# A minibinder against a staphylococcal DUF488 family protein

Target, a DUF488 family protein from an unclassified Staphylococcus: MTIKIERIYDKQPSSGLRILVDRVWPRGVAKKDAQLDHWLKEVGPTKKLRQWFDHDPEKFESFKEKYIAELQNNASQHESYQQLADIAADTDKKIILLYAAKDTTYNHAIILRDCLEKGTIKTQ

Starting binder: QSLKDLADEYYAEHGPEELRAYLEGYGVDVSGVEISAAALSPDADYAYTYREYDQFMDAIDAYEAQQQ

The site on the target combines a loop bearing Val24, Trp25 and Arg27 with basic residues such as Lys41, Lys47, Arg50 and Lys102. The 68-residue binder meets it with three helices and a long loop. All structures and binding outcomes here come from computation, with nothing measured in the lab.

Each trial changes the binder and is compared with the baseline, the best design up to that point.

## Helix 3 and neighbouring segments

Trial 1. Could p.Tyr50Asp weaken the interaction with the target?

Result: Unlikely; predicted binding stays similar, and the baseline stands. In helix 3, Tyr50 rests on the target's Val24 and Arg50 and hydrogen-bonds to the backbone of its Arg23. Asp50 trades all this for a salt bridge with the target's Arg50, apparently an even exchange.

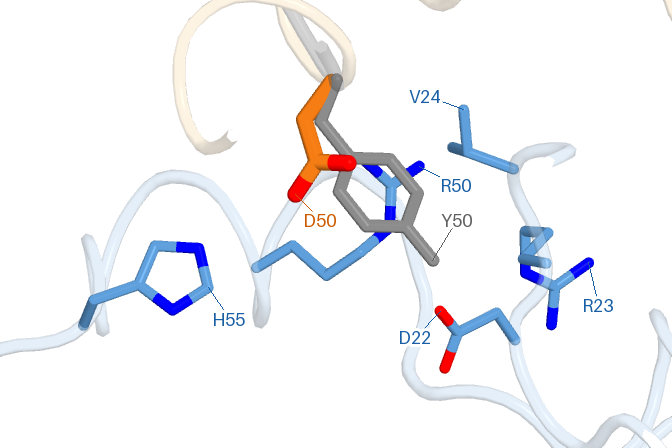
The change p.Tyr50Asp near target Arg23, Val24, Arg50 and His55, with the old side chain gray, the new one orange and target residues blue. Throughout, dashed lines are the polar contacts of just the one model drawn; the discussion ignores those that don't recur across predictions.

Trial 2. Is the variant with p.Ala39Tyr and p.Ala44Trp worse at binding than the baseline?

Result: No, it is predicted to be equivalent and is not kept. These loop alanines only graze the target, Ala39 at Arg27 and Ala44 at Lys102. Tyr39 finds no lasting partner, while Trp44 lies against target Arg27. Aromatic rings often pair well with arginine, but the variant shows no net benefit.

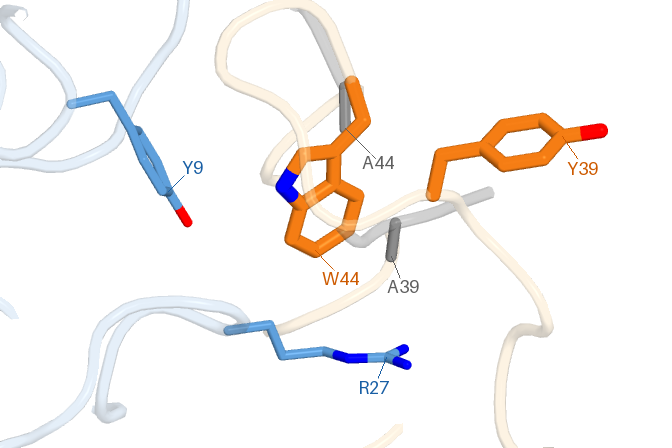
The changes p.Ala39Tyr and p.Ala44Trp with target Tyr9 and Arg27.

Trial 3. Do p.Ala12Trp and p.Pro42Asp help the binder hold the target?

Result: No, it is predicted to bind worse, so both are dropped. Ala12 in helix 1 sits against target Trp25, while Pro42 in the loop touches target Tyr9 and makes a backbone hydrogen bond to target Arg7. The variant cannot be placed reliably. Crowding at position 12 or a loosened loop could be responsible.

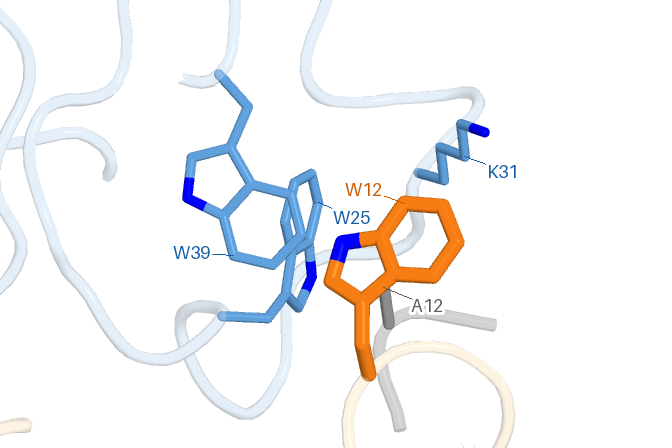
The change p.Ala12Trp with target Trp25, Lys31 and Trp39.

Trial 4. Do p.Tyr46Pro and p.Ala47Arg make this a better binder?

Result: Yes, in the prediction they do, and the pair enters the baseline. In helix 3, Tyr46 lies against the target's His55, Ala100 and Ala101, whereas Pro46 only skims its residues 100 to 102. Ala47 hardly reaches target Asp54, but Arg47 forms a salt bridge with it and leans on target His55.

The new charge pair and proline's suitability for the start of a helix may both help, though neither change is tested alone. The gain comes despite lost hydrogen bonds from the binder's Pro42 and Tyr50.

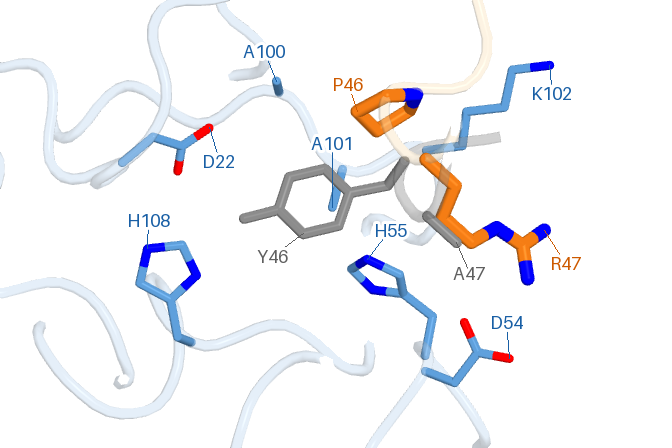
The changes p.Tyr46Pro and p.Ala47Arg with target Asp54, His55, Ala100, Ala101 and Lys102.

Trial 5. Should the p.Glu52Trp variant bind the target worse than the baseline?

Result: Yes, it is expected to bind far worse and is set aside. Glu52 in helix 3 forms a salt bridge with target Arg27, while Trp52 makes no lasting contact. The binder's Ser36 and Ala39 also lose their hold on that arginine, suggesting that the glutamate positions it for several partners.

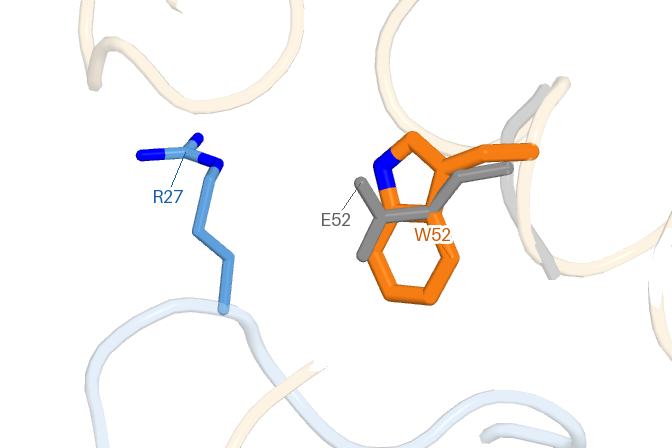
The change p.Glu52Trp with target Arg27.

## Helix 1 and the long loop

Trial 6. Could p.Glu13Lys with p.Ala44Gly weaken the interaction?

Result: Yes, predicted binding falls sharply, and neither is kept. Glu13 in helix 1 only brushes target Lys31, as Ala44 does target Lys102, yet the variant has no dependable bound position. Lysine may be repelled by the basic surface, or glycine may make the loop too flexible.

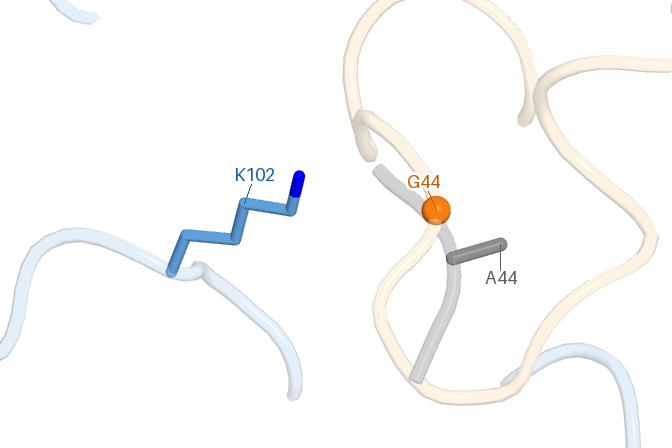
The change p.Ala44Gly with target Lys102.

Trial 7. Is the p.Asp5Thr variant worse at binding than the baseline?

Result: Yes, it is predicted to be worse, so Asp5 stays. This helix 1 aspartate forms a salt bridge with target Lys41 but also lies near the like-charged target Glu42. Neutral Thr5 engages neither, which implies that the attraction is worth more than the repulsion costs.

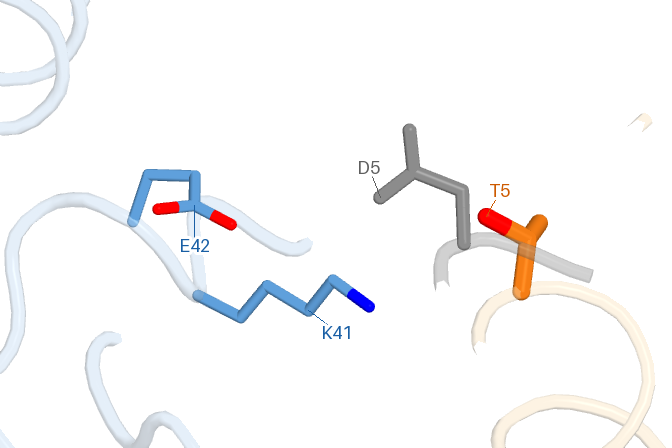
The change p.Asp5Thr with target Lys41 and Glu42.

Trial 8. Does p.Tyr11Trp make the binder hold the target better?

Result: No, predicted binding is far worse, and the baseline stands. Tyr11 in helix 1 rests on the target's Trp25 and Arg27. Trp11 instead touches target Val24 and hydrogen-bonds to the backbone of Trp25, while the binder's Asp5 loses its salt bridge to target Lys41 and Asp8 stops packing there. In this design, the larger ring appears to shift the helix.

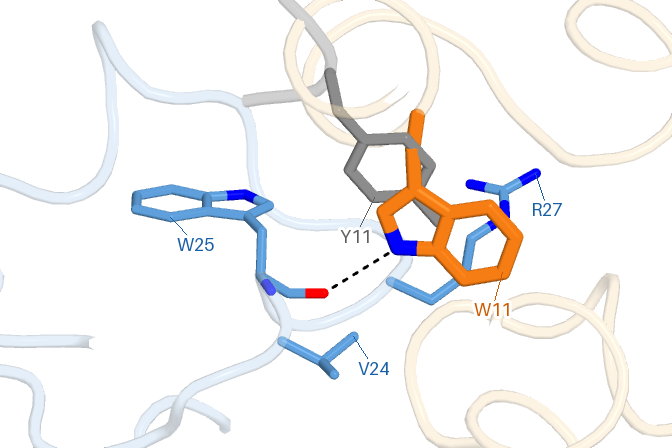
The change p.Tyr11Trp with target Val24, Trp25 and Arg27.

Trial 9. Do p.Ala12Gly and p.Leu40Met make this a better binder?

Result: No, they are predicted to make a far worse one and are dropped. Ala12 fits against target Trp25 and the loop's Leu40 against target Arg27, but the variant settles into no trustworthy arrangement. Glycine removes a methyl group and tends to destabilize helices, while methionine is more flexible than leucine. Either could matter.

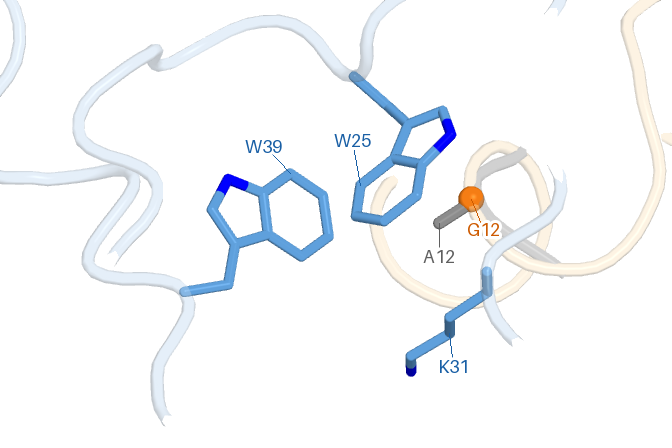
The change p.Ala12Gly, laid onto the earlier design's pose, with target Trp25, Lys31 and Trp39.

## Around the target's His55, Lys102 and Trp25

Trial 10. Should the p.Tyr50Glu variant bind worse than the baseline?

Result: No, it is expected to bind better and becomes the baseline. Tyr50 lies against the target's Val24 and Arg50. Glu50 keeps the Arg50 contact and both touches and hydrogen-bonds to target His55. Its extra reach may explain why it helps where aspartate did not, although aspartate was tried before binder positions 46 and 47 changed.

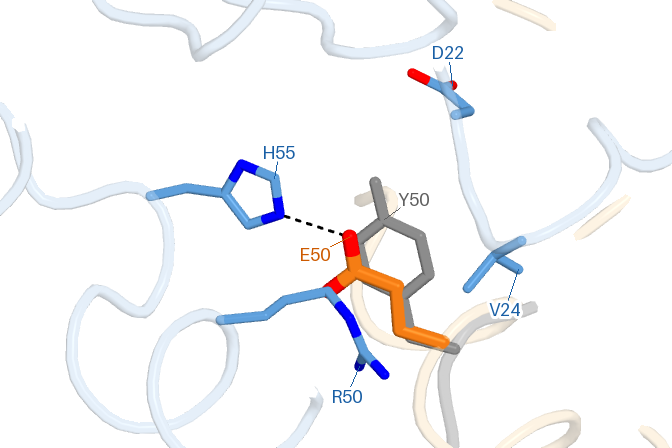
The change p.Tyr50Glu with target Val24, Arg50 and His55.

Trial 11. Could p.Asp43Lys weaken the interaction?

Result: Unlikely; modelled binding stays similar, and Asp43 is retained. This loop residue makes a backbone hydrogen bond to target Lys102, whereas Lys43 merely skirts the target's Arg7, Tyr9 and Lys102. Neither that bond nor the negative charge seems essential here.

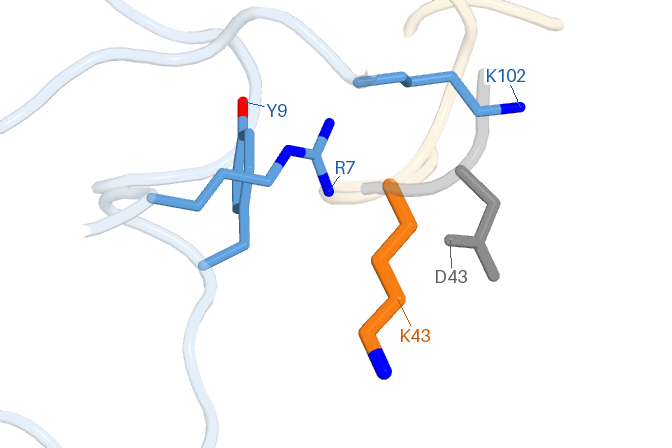
The change p.Asp43Lys with target Arg7, Tyr9 and Lys102.

Trial 12. Is the variant with p.Tyr11Arg and p.Glu50Arg worse at binding than the baseline?

Result: Yes, it is predicted to be far worse and is discarded. Tyr11 meets the target's Trp25 and Arg27, and Glu50 its Arg50 and His55. With both replaced, no convincing complex emerges. Each new arginine would face a target arginine, so repulsion is plausible at either position.

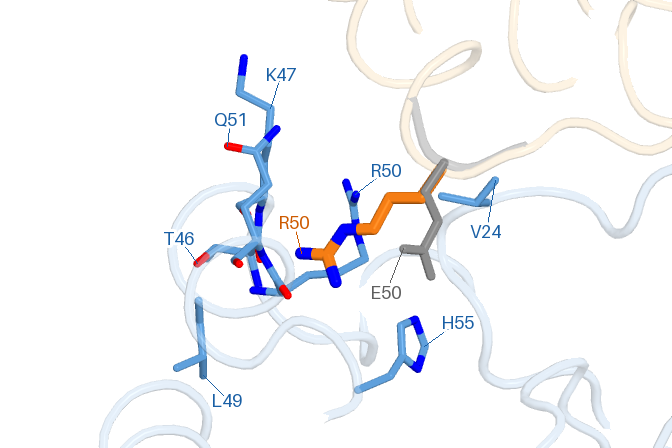
The change p.Glu50Arg, laid onto the earlier design's pose, with target Val24, Lys47, Arg50, Gln51 and His55.

Trial 13. Do p.Tyr11Trp and p.Ile35Leu make the binder hold the target better?

Result: Yes, predicted binding goes up, and both join the baseline. Trp11 preserves the tyrosine's contacts with target Trp25 and Arg27. In the loop, Ile35 grazes that arginine and Leu35 has no regular partner, while Glu17 in helix 2 gains a salt bridge to it.

The same tryptophan fared badly in trial 8. This design also differs by Leu35 and Glu50, so the ring's effect seems to depend on its surroundings, and no single change can take the credit.

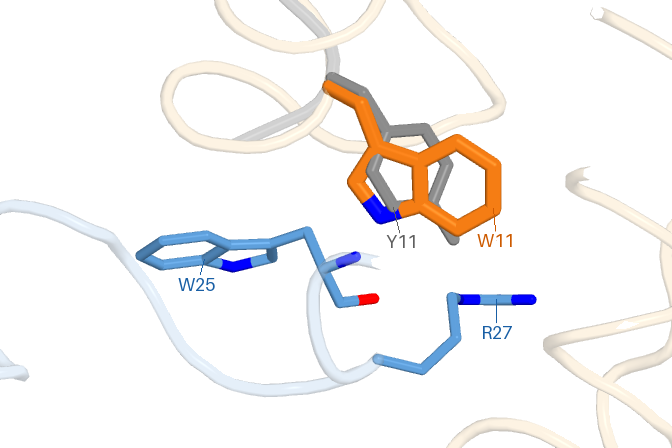
The change p.Tyr11Trp with target Trp25 and Arg27.

## The long loop and its flanking helices

Trial 14. Do p.Ala12Glu and p.Leu40Gln make this a better binder?

Result: No, the prediction is a far worse one, and both are dropped. Ala12 nestles among the target's Trp25, Lys31 and Trp39, with a backbone hydrogen bond to Lys31. Glu12 keeps the packing and adds salt bridges to target Lys31 and Lys41, but the binder's Asp5 loses its own bridge to Lys41. Polar Gln40 largely gives up leucine's contact with target Arg27. The new charge pairs seem unable to offset these losses.

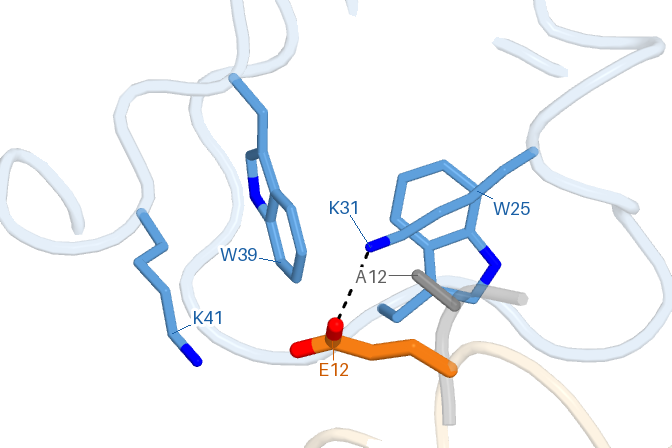
The change p.Ala12Glu with target Trp25, Lys31, Trp39 and Lys41.

Trial 15. Should the p.Ser41Glu variant bind worse than the baseline?

Result: No, it is expected to bind better and is carried forward. Neither side chain at this loop position touches the target consistently, and the neighbouring Pro42 loses its contacts with target Arg7 and Tyr9. The contacts do not explain the gain, though long-range attraction to the basic site is possible.

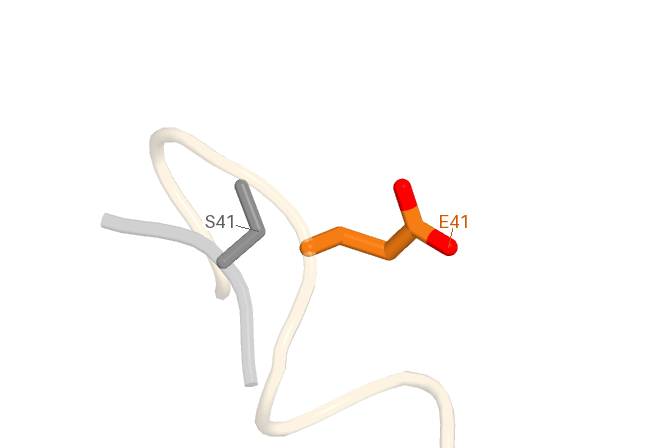
The change p.Ser41Glu, with no target residue close enough to draw.

Trial 16. Could p.Trp11Met with p.Pro46Asn weaken the interaction?

Result: Yes, the pair is predicted to weaken it and is not kept. Met11 scarcely reaches target Trp25, on which Trp11 rests. Pro46 lies against the target's His55 and Lys102, but Asn46 meets its Ala100 instead. The binder's Arg47 and Glu50 also stop packing against target His55. Losses at both patches probably outweigh a new salt bridge from binder Arg51 to target Asp54.

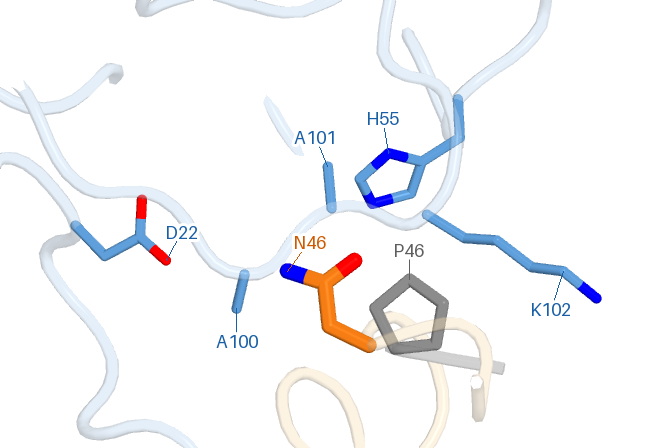
The change p.Pro46Asn with target His55, Ala100, Ala101 and Lys102.

Trial 17. Is the p.Ala44Tyr variant worse at binding than the baseline?

Result: Yes, it is predicted to be worse, so Ala44 stays. Where alanine just grazes target Lys102, Tyr44 touches the target's Tyr9 and Arg27, hydrogen-bonding to the former and to the backbone of the latter. Meanwhile the binder's Pro46 slips from target His55 toward Ala101. That shift may cost more than the added contacts return.

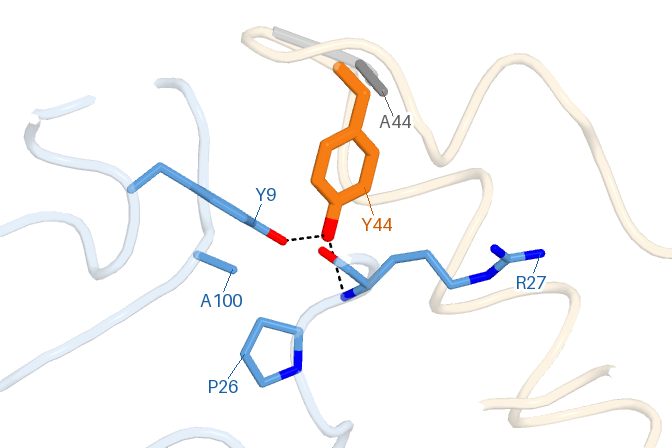
The change p.Ala44Tyr with target Tyr9, Pro26, Arg27 and Ala100.

Trial 18. Does p.Glu18Arg make the binder hold the target better?

Result: No, predicted binding stays about the same, and the baseline stands. This helix 2 position makes no lasting target contact with either side chain, which probably explains why reversing its charge matters little.

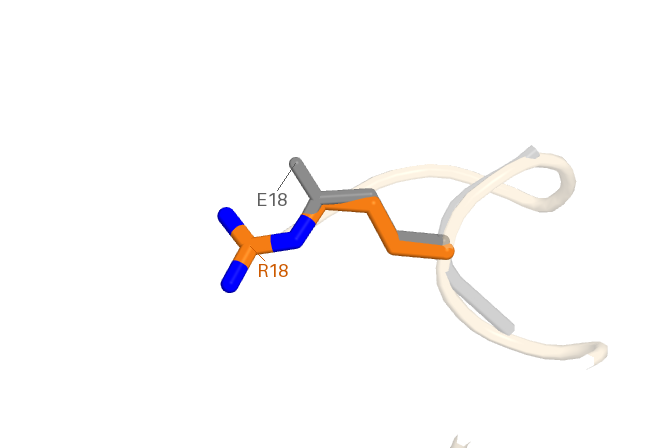
The change p.Glu18Arg, with no target residue close enough to draw.

## The whole interface

The best design comes from trial 15 and carries p.Tyr11Trp, p.Ile35Leu, p.Ser41Glu, p.Tyr46Pro, p.Ala47Arg and p.Tyr50Glu. It is predicted to bind far better than the starting binder, with a confidently modelled interface.

Final binder: QSLKDLADEYWAEHGPEELRAYLEGYGVDVSGVELSAAALEPDADPRYTEREYDQFMDAIDAYEAQQQ

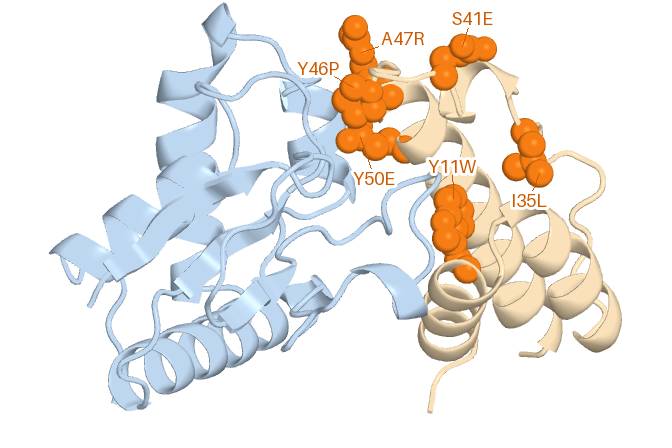
The final complex, with the target pale blue, the binder pale orange and side chains that differ from the start as orange spheres.

The predictions favor acidic side chains facing this target's basic residues. The binder's Glu52 and Glu17 pair with target Arg27, which binder Pro16, Leu40 and Thr49 also surround. Binder Asp5 and Asp8 hold target Lys41. Binder Asp54 and Asp58, never varied, bridge to target Arg50 and Lys47 respectively. Glu41 is favored too, without a direct partner.

Around target His55, the favored set is the binder's Pro46, Arg47 and Glu50, with the arginine matched to target Asp54. Against target Trp25, the predictions favor an aromatic ring at binder position 11, tyrosine or tryptophan depending on context, and a small alanine at 12, although every alternative at 12 came with a second change.

The predictions argue against removing the acids at binder positions 5 and 52, putting arginines at both 11 and 50, or adding tyrosine at 44. New contacts offer little when they displace those already holding the target's Lys41, Arg27 or His55.